# Designing a minibinder against SecB

SecB is a bacterial chaperone that keeps newly made proteins unfolded for export. The site on it combines a β-strand, neighbouring helices and a largely nonpolar loop.

Target sequence: MAEQEQAKEQAKEQAQDQGQFSLQRFYVKDSSFESPNAPESFQKQWKPEVKLDLNSRSRKLTDDTYEVDVKVTATAENDGETAFLVEVVLGGIFHIKGIEGEQLKHMLGAFCPNILFPYVRETIDQLVVKGSFPALMLAPINFEALFQQAQTQQAQAPAAEETVQ

Starting binder, 77 residues: RVRIYVRIRADDDSFEAGLPFLREILDSVLSFVARHGPDAEVDVEVDIRAGDDDDDDDGILFEIDIRINIRFDDDDQ

The predicted pose of the binder on its target:
Amino acid sequence: MAEQEQAKEQAKEQAQDQGQFSLQRFYVKDSSFESPNAPESFQKQWKPEVKLDLNSRSRKLTDDTYEVDVKVTATAENDGETAFLVEVVLGGIFHIKGIEGEQLKHMLGAFCPNILFPYVRETIDQLVVKGSFPALMLAPINFEALFQQAQTQQAQAPAAEETVQ
Amino acid sequence: RVRIYVRIRADDDSFEAGLPFLREILDSVLSFVARHGPDAEVDVEVDIRAGDDDDDDDGILFEIDIRINIRFDDDDQ
Repeated sequence: MAEQEQAKEQAKEQAQDQGQFSLQRFYVKDSSFESPNAPESFQKQWKPEVKLDLNSRSRKLTDDTYEVDVKVTATAENDGETAFLVEVVLGGIFHIKGIEGEQLKHMLGAFCPNILFPYVRETIDQLVVKGSFPALMLAPINFEALFQQAQTQQAQAPAAEETVQ
Repeated sequence: RVRIYVRIRADDDSFEAGLPFLREILDSVLSFVARHGPDAEVDVEVDIRAGDDDDDDDGILFEIDIRINIRFDDDDQ
């Protein structure tokens, strides 16, 4: 309940300059987690090869109402064996009025899925951690700030390097 | 070193609509890669499709598929 209200408020704030837009509800349509080689998987050093399959689909339900689905499937292989497979499908119902053509395509193709994706990530990571594996941690970080710090350290011999060496 | 290979197939009028979602996905993948090691290869395949509401029996207006393979390899040096 609290997650749905937070998501609804976030969607309204993000869309305030784009006509009438609201997220009406979202829901898990499918979730699964499989750990086919436990407990042997836990004896290996964790260096996974990760395959992600992501799909987003949008469709019209009624006038001005659309469902957008986001599906994420993640497979982790470690030391040549499957460690886990996880899948989450999450749908959201969006009311979109007064927006059509290219703007509507952009909203259905990116804006709406981007609103749902954090909840898909959270659900994926909860399942993976419940399987006793490290979370994938696909959540975005402030990449601009992190990138700026890394550039400064790499390009200019950071102050820590000067004082230590 | 992180190497990223990206291949995109899209209908002409659907390409730009899907890019901001793809950007968010790639930002998340790069964050994951940055936390797990200096040497990684990331292969990305993207298919973007748009339908007309008049022509789609199942009602799909927009679909994007993103397939990502991430390999970490610090022993090949």

All structures and binding outcomes here are computationally predicted, not measured. The binder's first helix lies against the target's helices and loop, while its third strand pairs with target residues V50 to S58. Each trial mutates the binder and is compared with the working design, the best so far.

## Trial 1: D39->N + I60->V

Problem: What follows from removing a charge on the binder's second strand and shortening a loop side chain?

Solution: The calculation favors the pair, and both mutations carry forward. Binder V60 rests against target R57 as isoleucine did, and position 39 has no lasting target contact either way. The helix even loses contacts with target I141 and M137, so the contacts leave the gain unexplained.

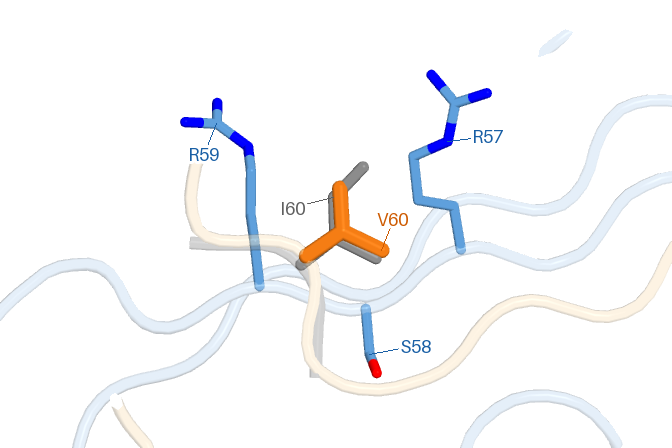
I60->V near target R57, S58 and R59, with the old binder overlaid on the new pose (old side chain gray, new orange, target residues blue). These views use one predicted model apiece and draw its polar contacts as dashes; the text goes by what most predictions agree on, which may be fewer bonds.

## Trial 2: R23->M + S31->A

Problem: How do two less polar residues in the binder's helix fare?

Solution: The calculation has no real preference, so the working design stays. Neither position holds the target steadily, before or after. The pose shifts and binder R35 regains a hydrogen bond to the target's M137 backbone, without net benefit.

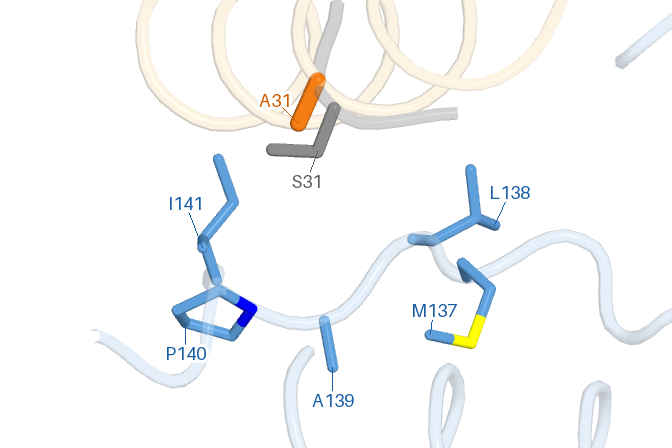
S31->A beside target residues M137 to I141.

## Trial 3: G18->K + S28->D + D65->V + I68->L

Problem: What if the helix gains two charges while the pairing strand changes twice?

Solution: The set is strongly disfavored, and the binder cannot be placed reliably. Binder S28 lay against target F117, where a carboxylate may be costly to bury. Valine also cannot keep binder D65's hydrogen bond to target N55. Neither explanation is tested alone.

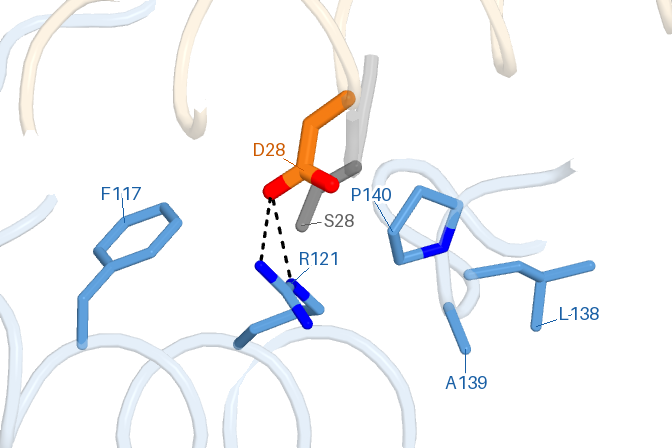
S28->D near target F117, R121 and L138.

## Trial 4: L30->F + D74->Q

Problem: What comes of an aromatic ring in the helix and a neutral residue near the binder's C-terminus?

Solution: This pair is disfavored by the calculation. Binder D74 formed a salt bridge with target K47, which glutamine only grazes. F30, like the leucine before it, finds no stable target partner, making the lost charge pair the likelier cause.

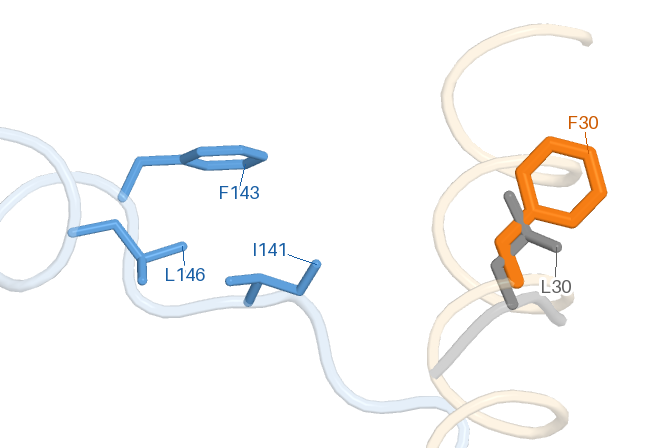
L30->F with target I141, F143 and L146.

## Trial 5: L26->F + D27->E + D54->S + F62->V

Problem: How does a smaller residue on the pairing strand fare alongside helix and loop mutations?

Solution: The calculation strongly disfavors them. Binder V62 keeps the backbone hydrogen bonds to target S58 and touches target K105 and G109, while the other three positions hardly engage. Binder F21 and E24 lose target A110 and N114, respectively. Removing the ring may unsettle the neighbouring helix, though the other mutations could contribute.

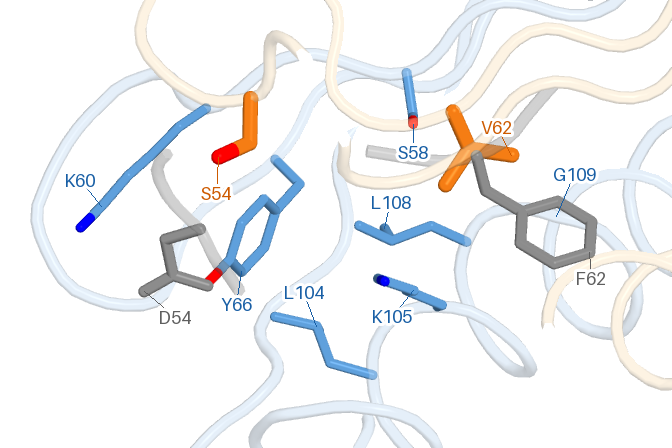
F62->V and D54->S, with target S58, K105, L108 and G109.

## Trial 6: L19->R + E24->Y

Problem: What happens when the helix takes an arginine and a tyrosine?

Solution: The pair is favored and joins the working design. Binder E24 packed only against target N114, whereas Y24 also reaches F117 and P140. An aromatic ring suits those nonpolar surfaces and probably drives the gain, since position 19 stays off the interface. Binder R35 also gains hydrogen bonds to the target backbone at L136 and M137.

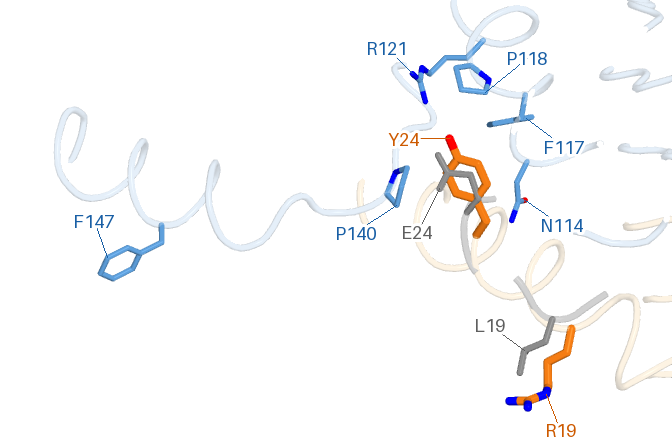
E24->Y and L19->R, with target N114, F117 and P140.

## Trial 7: E16->Y + A34->R + D65->L + I66->Y

Problem: How are two larger helix residues and two strand mutations received?

Solution: They are heavily disfavored. Binder L65 cannot make aspartate's hydrogen bond to target N55. Y66 keeps target L54 and adds L146, but the pose shifts, separating binder A17 from target H106 and binder F21 from target S56. Tyrosine may be too bulky here. Positions 16 and 34 offer little contact.

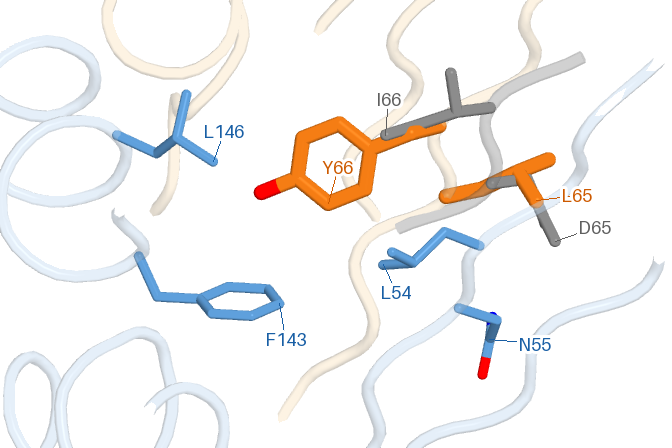
I66->Y and D65->L near target L54, N55 and L146, with the old binder overlaid on the new pose.

## Trial 8: A17->Y + P20->V

Problem: What does a large ring early in the helix do, together with replacing a proline?

Solution: The calculation disfavors this by a wide margin. Binder Y17 adds target E102 to alanine's contacts with K105 and H106, but V20 only brushes target A110, where proline packed. The binder shifts and loses contacts with target S56, M137 and L138. This stretch may need compact residues to sit close.

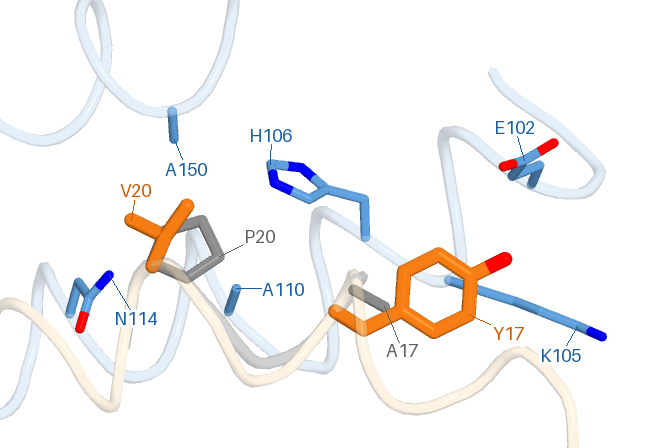
A17->Y and P20->V near target K105, H106 and A110, with the old binder overlaid on the new pose.

## Trial 9: S14->D + F15->Y + S31->A + N69->L

Problem: What results from three helix mutations and a leucine on the pairing strand?

Solution: The calculation favors the set, and all four carry forward. Binder D14 forms a salt bridge with target K105, where serine had no steady partner. L69 packs against target E49 and K51, presumably along their nonpolar stems, improving on asparagine's glancing contact. These are the likely contributors, since Y15 and A31 hardly meet the target.

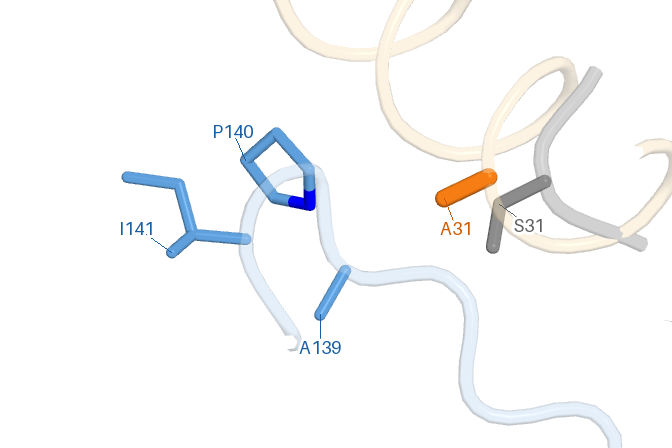
S31->A beside target A139, P140 and I141.

## Trial 10: A10->L + D14->L + Y15->F + I25->F

Problem: How does a more hydrophobic helix and preceding loop fare?

Solution: It is strongly disfavored, with no dependable placement of the binder. Leucine cannot keep binder D14's salt bridge to target K105. Binder I25 fitted against target L54 and F117, where phenylalanine may be too large. Positions 10 and 15 had no lasting target contact.

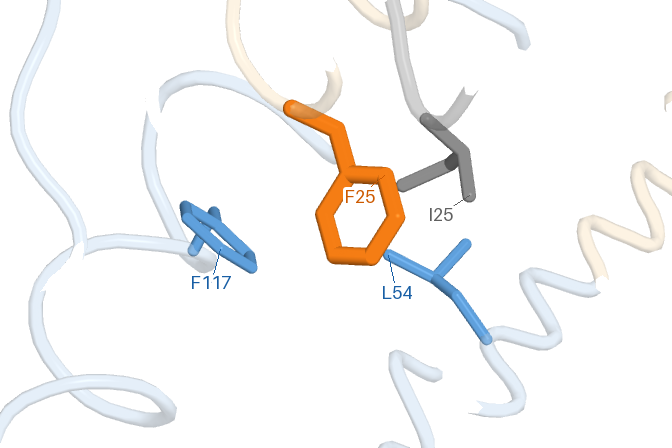
I25->F with target L54 and F117.

## Trial 11: R9->H + I64->T

Problem: What do histidine on the first strand and threonine on the pairing strand change?

Solution: The calculation is indifferent, and neither is kept. Binder position 9 stays off the interface. T64 retains the backbone pairing with target S56, plausibly because threonine, β-branched like isoleucine, suits a strand.

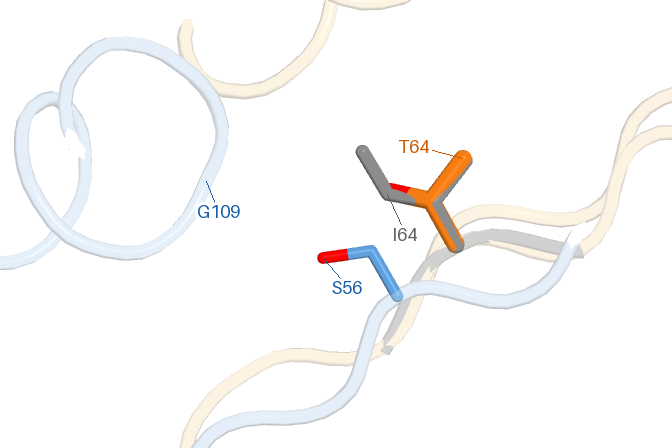
I64->T with target S56 and G109.

## Trial 12: R7->K + F21->H + I68->V + F72->L

Problem: What if a helix phenylalanine becomes histidine and three strand residues shrink?

Solution: The combination is sharply disfavored, leaving the pose uncertain. Binder F21 covered target S56, A110 and P113, a mostly nonpolar patch that histidine probably suits less well. Position 68 paired with target L52 through its backbone, and 7 and 72 were peripheral, though shrinking them could disturb the binder's fold.

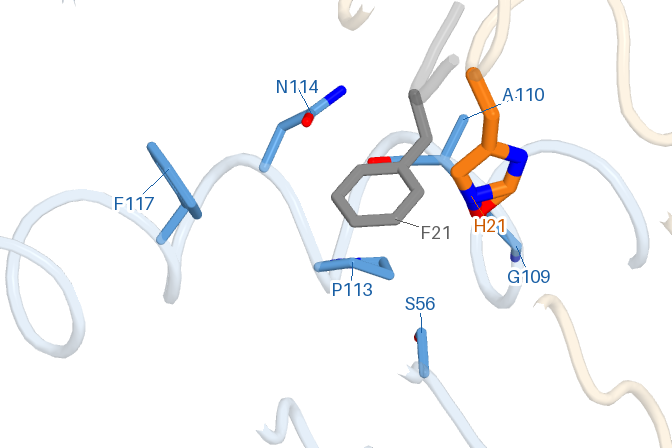
F21->H among target S56, A110, P113 and F117.

## Trial 13: D12->H + Y15->N + P20->Q + F32->V

Problem: How does the helix respond to replacing a proline, two aromatics and an aspartate?

Solution: The calculation strongly disfavors this and finds no trustworthy pose. Binder F32 packed against target V50 and L136, which valine may be too short to span. The contact between binder P20 and target A110 is also at stake. Positions 12 and 15 held no steady contacts.

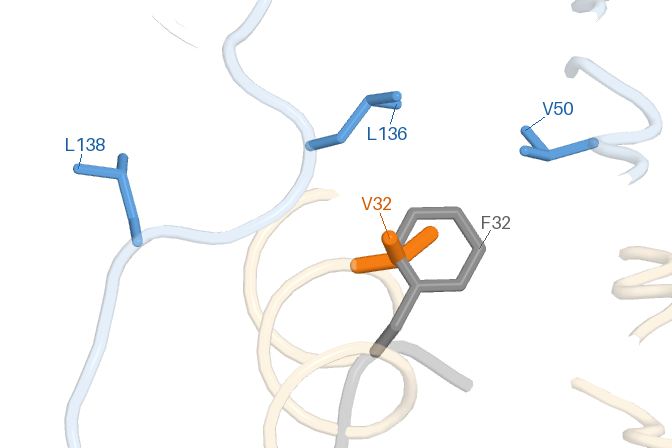
F32->V with target V50, L136 and L138.

## Trial 14: I25->V + F62->E

Problem: What follows from a shorter helix residue and an acid on the pairing strand?

Solution: Together they are heavily disfavored, and the binder's position becomes unclear. Binder F62 lay against target K105 and G109. Glutamate might pair with that lysine, but gives up a broad nonpolar face. Valine at 25 may also underfill the space by target L54 and F117.

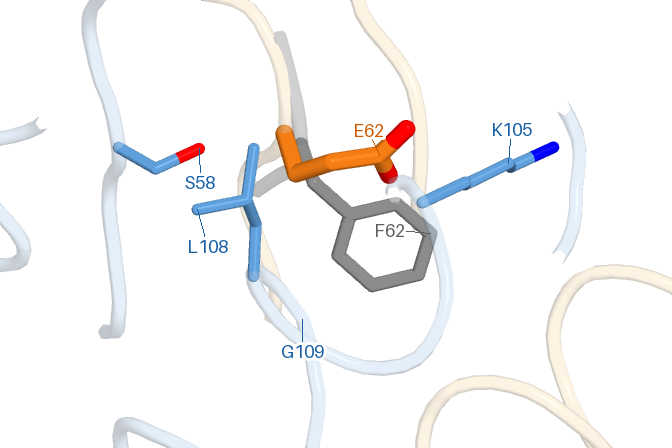
F62->E with target S58, K105, L108 and G109.

## Trial 15: R35->N + A50->V + L61->P + D65->Y

Problem: What happens when proline enters the pairing strand with three other mutations?

Solution: The set is strongly disfavored, with no convincing complex. Binder L61 paired with target S58 and packed against R59, K60, Y66 and L108. Proline lacks the backbone NH used in strand pairing. Binder R35's hydrogen bonds to the target loop and D65's to target N55 are also at risk, so the cause may be shared.

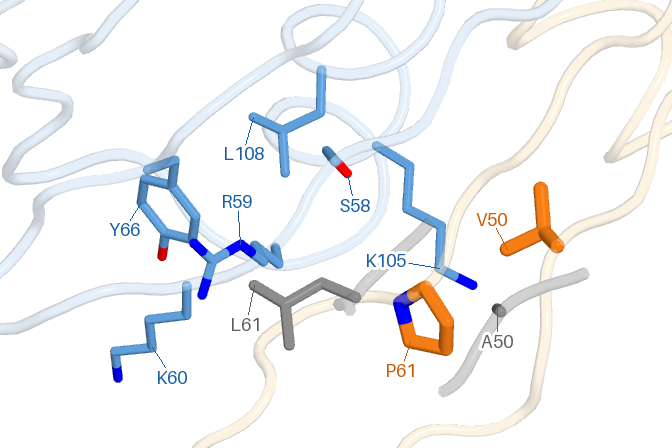
L61->P and A50->V, with target S58, Y66, K105 and L108.

## Trial 16: F32->Y + I64->T

Problem: How do added hydroxyl groups in the helix and pairing strand fare?

Solution: They are neither favored nor disfavored, so the working design stands. Binder Y32 keeps target V50 and L136 and adds L138, while T64 again pairs with target S56. Either aromatic ring seems adequate at 32.

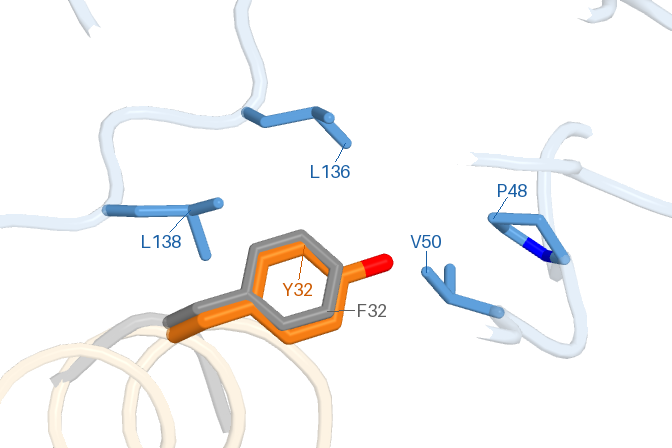
F32->Y with target P48, V50, L136 and L138.

## Trial 17: F62->M + I64->T

Problem: What if the same threonine is combined with methionine two positions earlier?

Solution: The calculation disfavors the pair. Binder M62 keeps target S58, K105 and G109 and adds L108, and T64 keeps target S56. Since I64->T appeared in two neutral trials, methionine is the likely cause. A rigid ring may fit better than a flexible chain, even one with an extra partner.

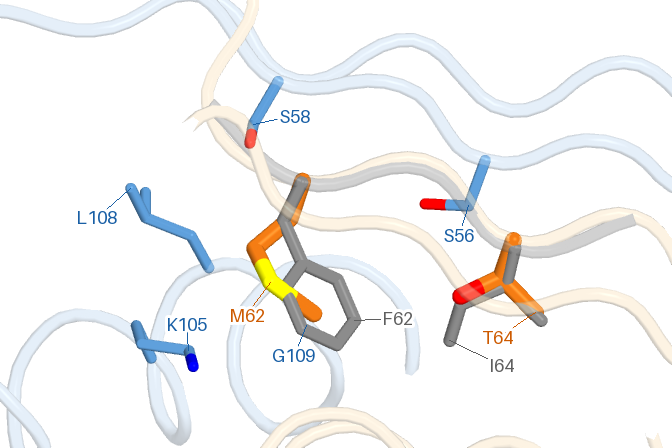
F62->M and I64->T, with target S56, S58, K105, L108 and G109.

## Trial 18: Y15->G + R35->N + D53->F + L69->I

Problem: What results from two smaller helix residues, a loop phenylalanine and a strand isoleucine?

Solution: They are disfavored by a large margin. Binder N35 only grazes target I141, losing arginine's hydrogen bonds to the L136 and M137 backbone. The pose shifts, breaking binder D14's salt bridge with target K105. Binder I69 keeps leucine's contacts, and binder positions 15 and 53 stay off the interface, although glycine may weaken the helix.

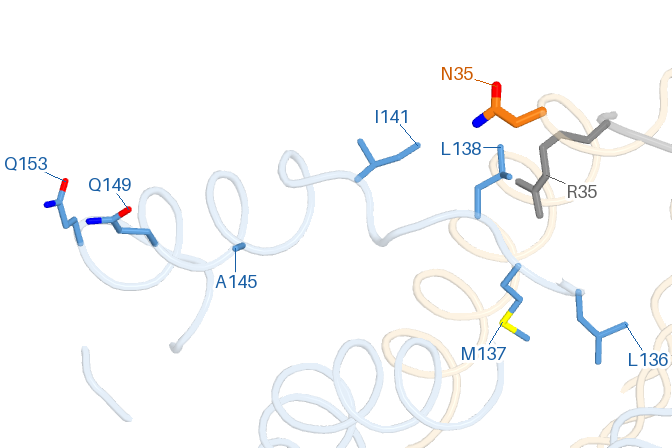
R35->N near target L136, M137 and I141.

## What SecB wants from a binder

The best design comes from trial 9 and carries S14->D + F15->Y + L19->R + E24->Y + S31->A + D39->N + I60->V + N69->L. The calculation favors it greatly over the start and models its interface with confidence.

Final binder: RVRIYVRIRADDDDYEAGRPFLRYILDSVLAFVARHGPNAEVDVEVDIRAGDDDDDDDGVLFEIDIRILIRFDDDDQ

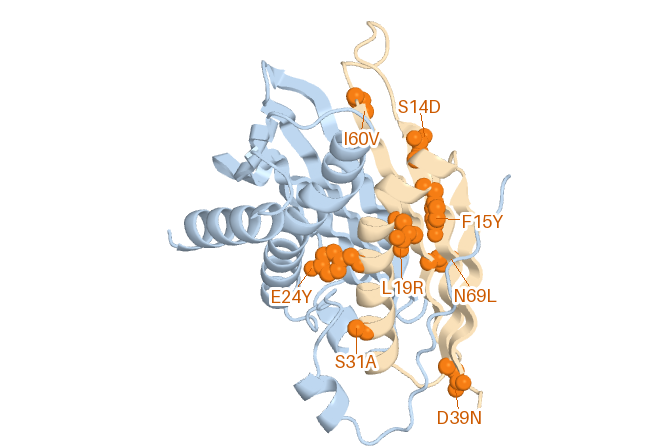
The final complex, with the target pale blue, the binder pale orange and side chains that differ from the start as orange spheres.

The predictions favor a binder strand, positions 61 to 70, paired with target V50 to S58. It carries leucine at 61, phenylalanine at 62, a hydrogen-bonding aspartate at 65 and nonpolar residues at 66 and 69, while 64 tolerates threonine.

On the binder's helix, they favor compact residues at 17 and 20, aromatics at 21, 24 and 32, isoleucine at 25 and a small neutral residue at 28. Around these, binder D14 and D74 pair with target K105 and K47, and R35 reaches the target loop's backbone.

Most mutations came in groups, so individual preferences remain inferences. The predictions argue against proline in the pairing strand, charges on nonpolar patches, extra bulk at 17, 25 or 66, and losing the rings at 32 and 62 or the polar anchors at the edges.